Substitutions in a minibinder against ribosome hibernation promoting factor

A lone tryptophan near the end of the target chain marked this site on bacterial ribosome hibernation promoting factor. A 72-residue minibinder laid its first helix against that residue and paired its first strand with a target strand.

Target: MQINIKGHHVELTDSLQEYVNSKFQKLERFFEHITNVHVILKLEKVNHIAEATLHVSQGDIHAAADEENMYAAIDSLVDNWYVS

Starting binder: SPPSRRAMVGVRLGGRSLQVYIEDKEIRRAFNIYILELQSTASAETILKAIEEFIKKHNLEISDEPFEALEQ

Folding the sequences together gives this model.
């Protein structure tokens, strides 16, 4: 699984990138057909937005989340795919 | 009013591009996990049929307008 991260009006610190990588790497244990994950982290005024496109064997799946801080936005984003 | 950003699930497969709007968090998570699980065993056509059945079952709103896919 390759994970690509971009920031739009967001500084991509090492800790932020590590958090994203850690959260998406957990998906690989349950979904081995995810080949690439493209993540955009955006700030629009006070709204923190995390978007991702998952490239899988039959196509692409896209989701987004927004929260009052970026770590919360990433958590809400990956919750779309976490198996309980 | 427009659906929230988190409600939209974008799906691109089988030459189709769909935006599915799912406001209920648990239904949305079930949809996302279901589509990922089908990747290991099902064709694009079978997955598209499964999506259509899920949409009908939950009376979900859809759009066929292109969504921005992240391709870097």
């Amino acid at each position: 699984m390759q994970i690509n991260i971009k920031g739009h009006h967001v500084e991509l610190t090492d800790s932020l990138q590590e958090y994203v990588n850690s959260k998406f790497q957990k998906l690989e244990r349950f979904f081995e057909h995810i080949t690439n994950v493209h993540v955009i982290l955006k700030l629009e005024k006070v709204n923190h937005i995390a978007e991702a496109t998952l490239h899988v064997s039959q196509g692409d799946i896209h989701a987004a989340a927004d929260e009052e801080n970026m770590y919360a936005a990433i958590d809400s984003l990956v919750d779309n795919w976490y198996v309980s | 009013s427009p659906p929230s950003r988190r409600a939209m699930v974008g799906v691109r497969l089988g030459g189709r591009s769909l935006q599915v709007y799912i406001e209920d968090k648990e239904i949305r998570r079930a949809f996302n996990i279901y589509i990922l699980e089908l990747q290991s065993t099902a064709s694009a056509e079978t997955i598209l049929k499964a999506i259509e059945e899920f949409i009908k079952k939950h009376n979900l709103e859809i759009s066929d307008e292109p969504f921005e896919a992240l391709e870097q």

All structures and changes in binding described here were computed, and none was measured. Each step modified the parent sequence, meaning the best design up to that point, and every substitution was in the binder.

Step 1. Val11 to His with Leu13 to Pro was predicted to weaken binding greatly. Valine had grazed target Asp60 and leucine had rested on Gln58, but the variant could not be placed reliably. Proline lacks a backbone NH and may have disrupted the strand, though histidine could have contributed.

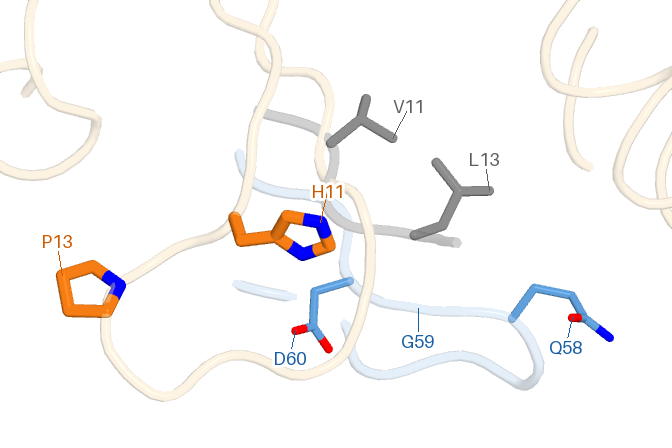
Leu13 to Pro and Val11 to His, overlaid on the earlier pose near target Gln58, Gly59 and Asp60, with old side chains gray, new ones orange and target residues blue. Each close-up shows one of several predicted models, with close polar atoms joined by dashes; a bond that most other predictions lack is treated as absent in the text.

Step 2. Arg6 to His, Arg28 to Glu and Ala42 to Glu were together far inferior by the score. His6 contacted target Asp66 but lost the salt bridge to Glu67, while Glu28 lost the hydrogen bond to target Asn80. Position 42 stayed peripheral. Making the binder more negative may have suited this acidic surface poorly.

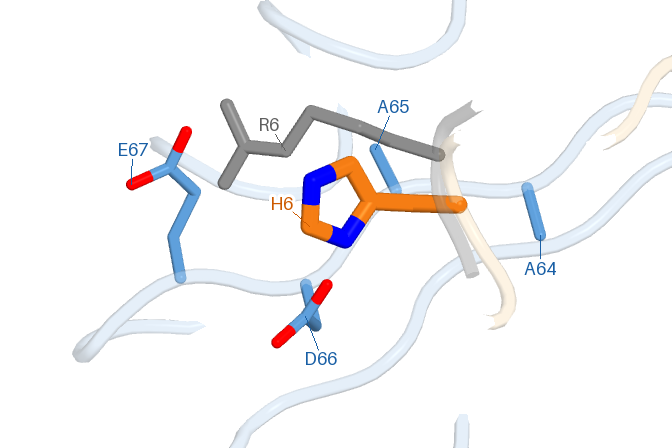
Arg6 to His beside target Ala65, Asp66 and Glu67.

Step 3. Gly10 to Ala, Arg12 to Asn and Gln39 to Ala were predicted to be harmless, and the parent sequence stood. Positions 10 and 12 still paired with target His62 and Asp60 through backbone atoms, which likely explained their tolerance. Ala39 lost target His33 but still touched Val56.

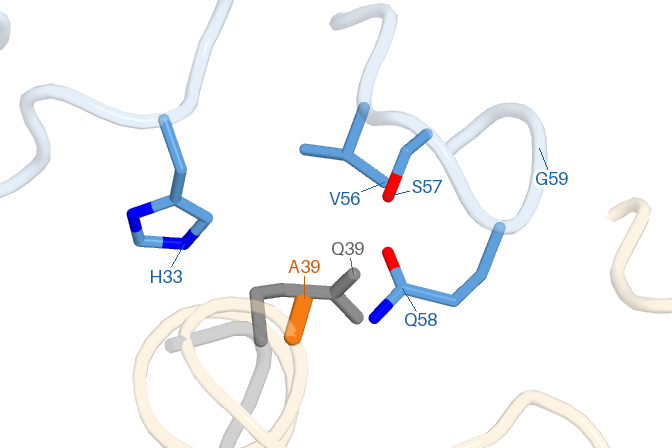
Gln39 to Ala near target His33, Val56 and Gln58.

Step 4. Arg28 to Asn, Ile33 to Tyr and Leu70 to Lys were predicted to be very harmful. Asn28 still bonded to target Asn80, but Tyr33 lost contact with target Trp81. Lys70 found no stable partner, whereas leucine had lain against target His38, Ile40 and Thr53. Lost nonpolar packing at either position was a plausible cause.

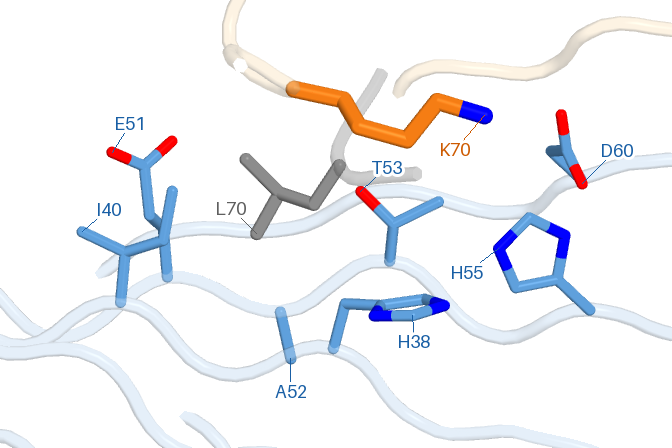
Leu70 to Lys with target His38, Ile40, Thr53 and His55.

Step 5. Arg28 to Met plus Phe67 to Gly was predicted to weaken binding sharply. Methionine gave up the hydrogen bond to target Asn80, and glycine removed the ring resting on target His62. Binder Leu70 also lost contacts, suggesting a looser tail.

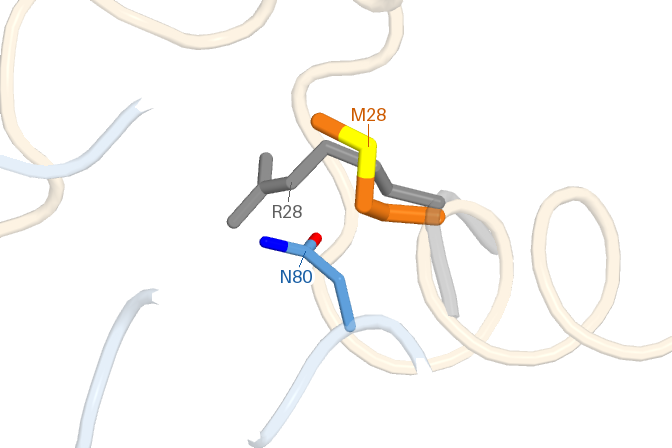
Arg28 to Met beside target Asn80.

Step 6. Leu70 to Phe with Glu71 to Arg was about level by the score and was not kept. Phe70 lay against target Thr53 and His62, apparently making up for leucine's lost contacts. Position 71 gave up only a faint touch on target His38.

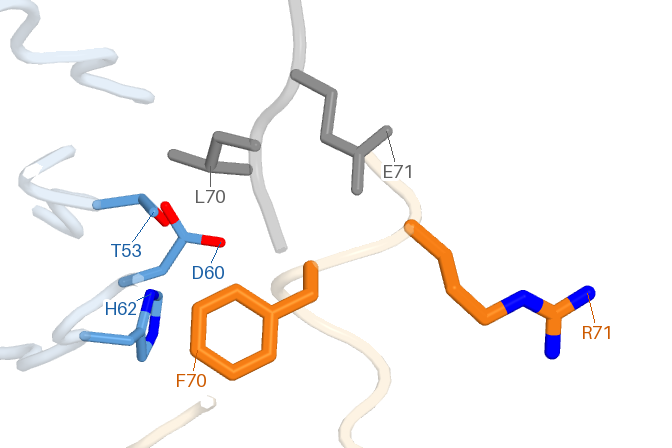
Leu70 to Phe and Glu71 to Arg near target Thr53, Asp60 and His62, with the old binder overlaid on the new pose.

Step 7. Arg6 to Gln and Arg29 to Asp were predicted to be harmful. Gln6 lost the salt bridge to target Glu67. Asp29 lost hydrogen bonds to target Tyr82 and Ser84 and sat near Asp79, where the two negative charges probably repelled each other.

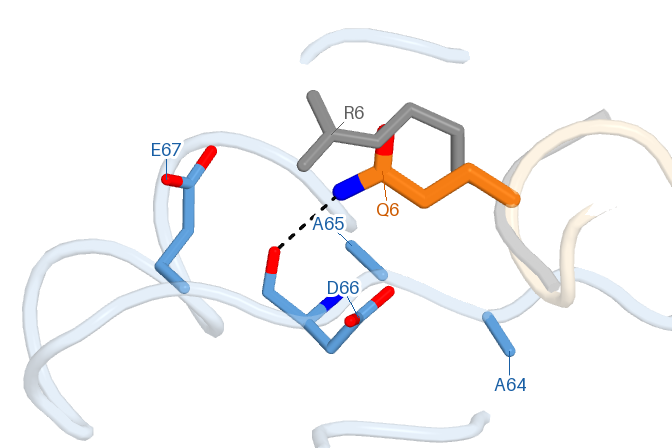
Arg6 to Gln beside target Ala65, Asp66 and Glu67.

Step 8. Arg12 to Asn, Arg29 to Lys and Glu71 to His left predicted binding about unchanged and were dropped. Lys29 kept the bond to the backbone of target Tyr82 and formed a salt bridge with Asp79, so it seemed a fair replacement for arginine. Asn12 preserved strand pairing, and His71 had no lasting contact.

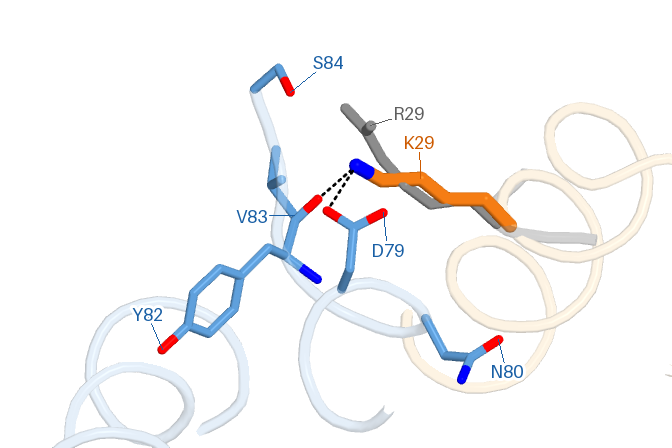
Arg29 to Lys with target Asp79, Tyr82 and Ser84.

Step 9. Arg6 to Ala, Gly10 to Ala and Ile33 to Val were predicted to be harmless, leaving the parent sequence in place. Val33 held target Trp81 and Val83 and added Phe31, while Ala10 stayed paired. Ala6 lost arginine's polar contacts, which cautioned against blaming position 6 alone for steps 2 and 7.

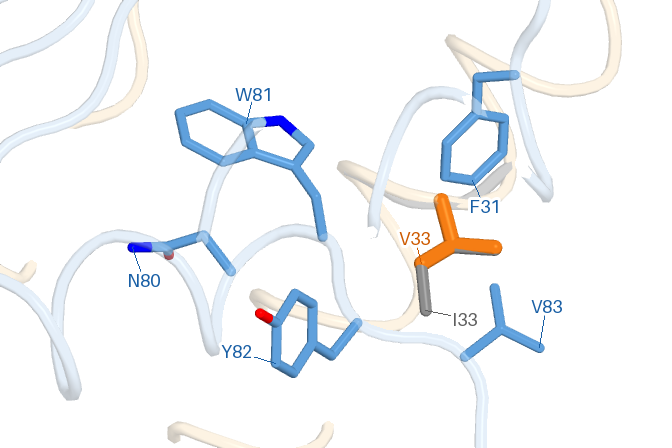
Ile33 to Val among target Phe31, Trp81 and Val83.

Step 10. Ile33 to Val, Gln39 to Leu and Glu71 to Gln were predicted to strengthen binding, and all three entered the parent sequence. Gln39 had touched target His33, Val56 and Gln58; leucine left His33, reached Gly59 and Ile61, and made backbone hydrogen bonds to Ser57 and Gln58. Val33 again added target Phe31, and Gln71 had no steady partner. Better nonpolar packing at 39 was a likely contributor, though it was not isolated.

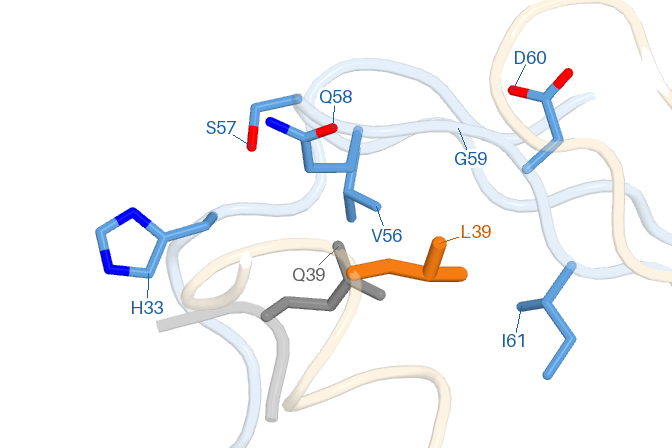
Gln39 to Leu near target Val56, Gln58, Gly59 and Ile61.

Step 11. Leu39 to Arg, on its own, was far inferior by the score. Arginine hydrogen-bonded to the backbone of target Gly59 and Asp60 but lost packing against Gln58 and Ile61. The new polar bonds apparently could not repay the cost of putting a charge in a largely nonpolar spot.

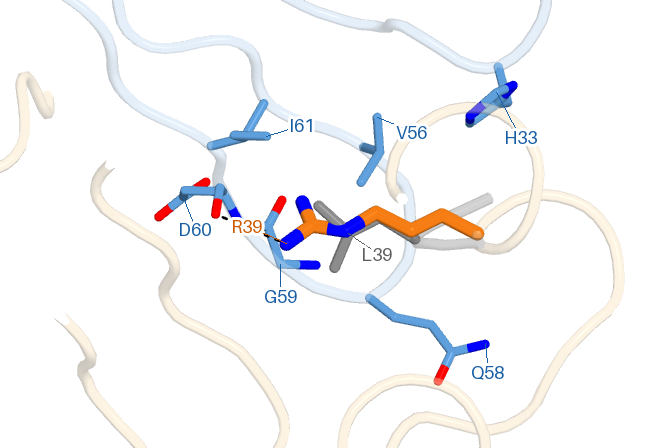
Leu39 to Arg with target Val56, Gly59, Asp60 and Ile61.

Step 12. Val9 to Thr with Leu70 to Phe was superior by the score, and both were carried forward. Threonine, similar in shape to valine, kept the contact with target Ile61. Position 70 moved from target His38 and Ile40 to Thr53, Asp60 and His62, where a flat ring could cover the strand surface. Phe70 had brought no gain in step 6, so the credit remained uncertain.

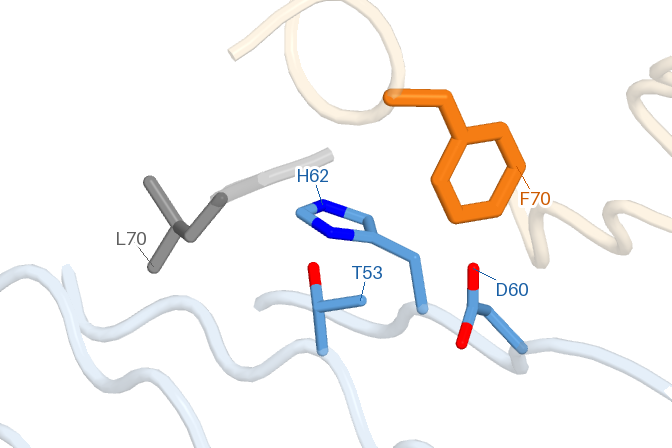
Leu70 to Phe near target Thr53, Asp60 and His62, with the old binder overlaid on the new pose.

Step 13. Gly10 to Ala alone was predicted to be harmless and was not adopted. The backbone bond to target His62 survived the added methyl group, although binder Ala69 lost its contact with that histidine.

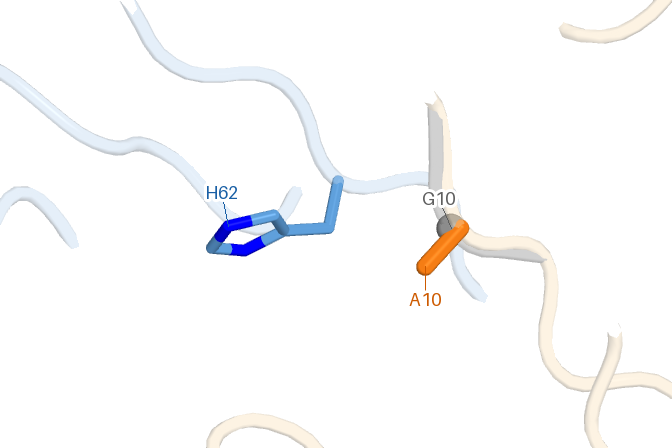
Gly10 to Ala beside target His62.

Step 14. Arg29 to Ser made little difference by the score, so arginine stayed. Its packing against target Tyr82 gave way to a hydrogen bond with that residue's backbone. Binder Lys25 gained contacts with target Asp79 and Tyr82, perhaps compensating for the shorter side chain.

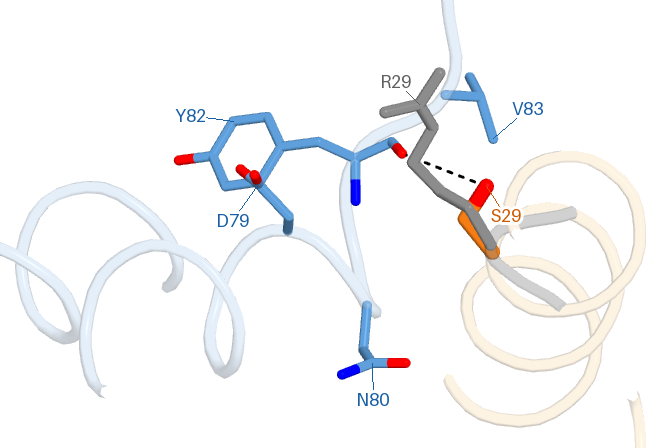
Arg29 to Ser near target Asp79 and Tyr82.

Step 15. Val33 to Ile, a reversion, was predicted to be neutral, and valine remained. Isoleucine lost target Phe31 but held Trp81 and Val83. Either branched residue seemed adequate, suggesting that valine had contributed little in step 10.

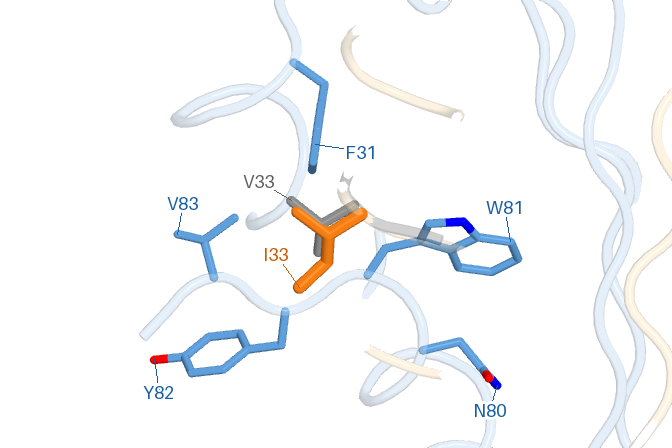
Val33 to Ile among target Phe31, Trp81 and Val83.

Step 16. Met8 to Val was predicted to be helpful and joined the parent sequence. Both residues only brushed target His62 and Ala63, so direct contacts did not explain the gain. Valine favors strands and may have steadied this one. Elsewhere, binder Asn32 gained a backbone hydrogen bond to target Trp81, and binder Gln72 reached target Ile40.

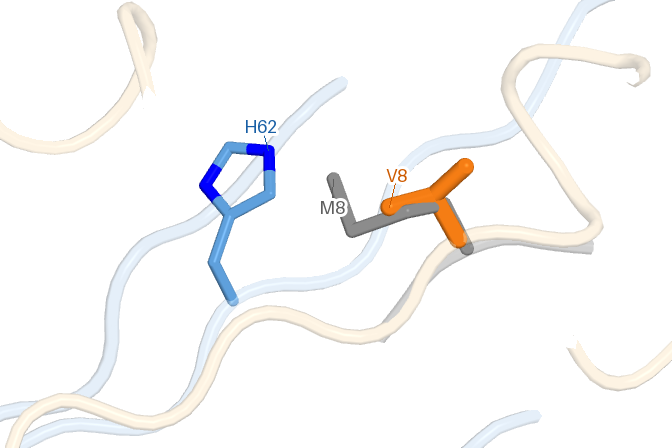
Met8 to Val beside target His62.

Step 17. Gly10 to Ser, Leu39 to Val and Ala69 to Lys were predicted to weaken binding greatly. Ser10 stayed paired, but Val39 no longer reached target Gly59 or Ile61, and Lys69 lost alanine's contact with target His62. Alanine at 39 had been tolerated in place of glutamine, so smaller size there might not have explained the whole loss.

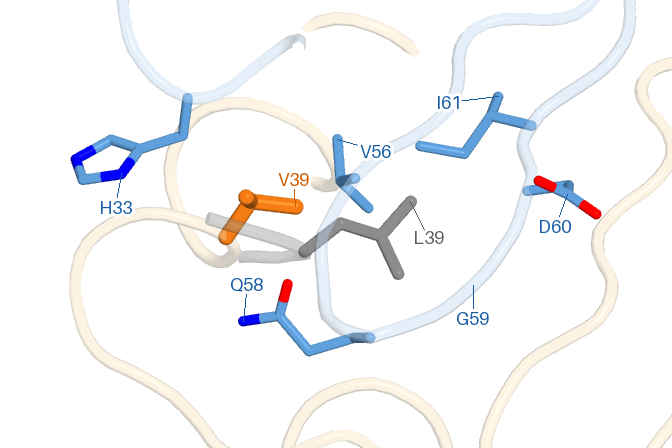
Leu39 to Val near target His33, Val56, Gln58 and Ile61.

The best design came from step 16 and was far superior to the start by the score, with a confidently predicted interface. It carried Met8 to Val, Val9 to Thr, Ile33 to Val, Gln39 to Leu, Leu70 to Phe and Glu71 to Gln.

Final binder: SPPSRRAVTGVRLGGRSLQVYIEDKEIRRAFNVYILELLSTASAETILKAIEEFIKKHNLEISDEPFEAFQQ

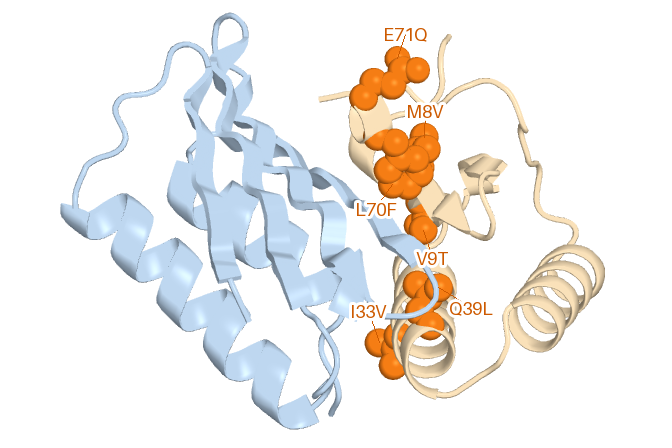
The final complex, with the target pale blue, the binder pale orange and side chains that differ from the start as orange spheres.

Overall, the predictions favored a binder strand paired through positions 10 and 12 with target His62 and Asp60, preceded by the beta-branched Val8 and Thr9. On the helix they favored a nonpolar face, with valine or isoleucine at 33 against target Trp81 and leucine at 39 against target Val56 and Ile61. Binder Asn32, Ile35 and Leu36 completed that face but were never varied. In the tail, the favored designs had Phe67 on target His62 and a large nonpolar residue at 70.

The clearest thing to avoid was arginine at 39. Proline in the strand, aspartate at 29, tyrosine at 33, valine at 39, glycine at 67 and lysine at 69 or 70 were disfavored only in combinations. Every replacement of binder Arg28 also came in a disfavored combination, so keeping it looked prudent, although its hydrogen bond to target Asn80 disappeared in steps 8 and 15 without a predicted cost.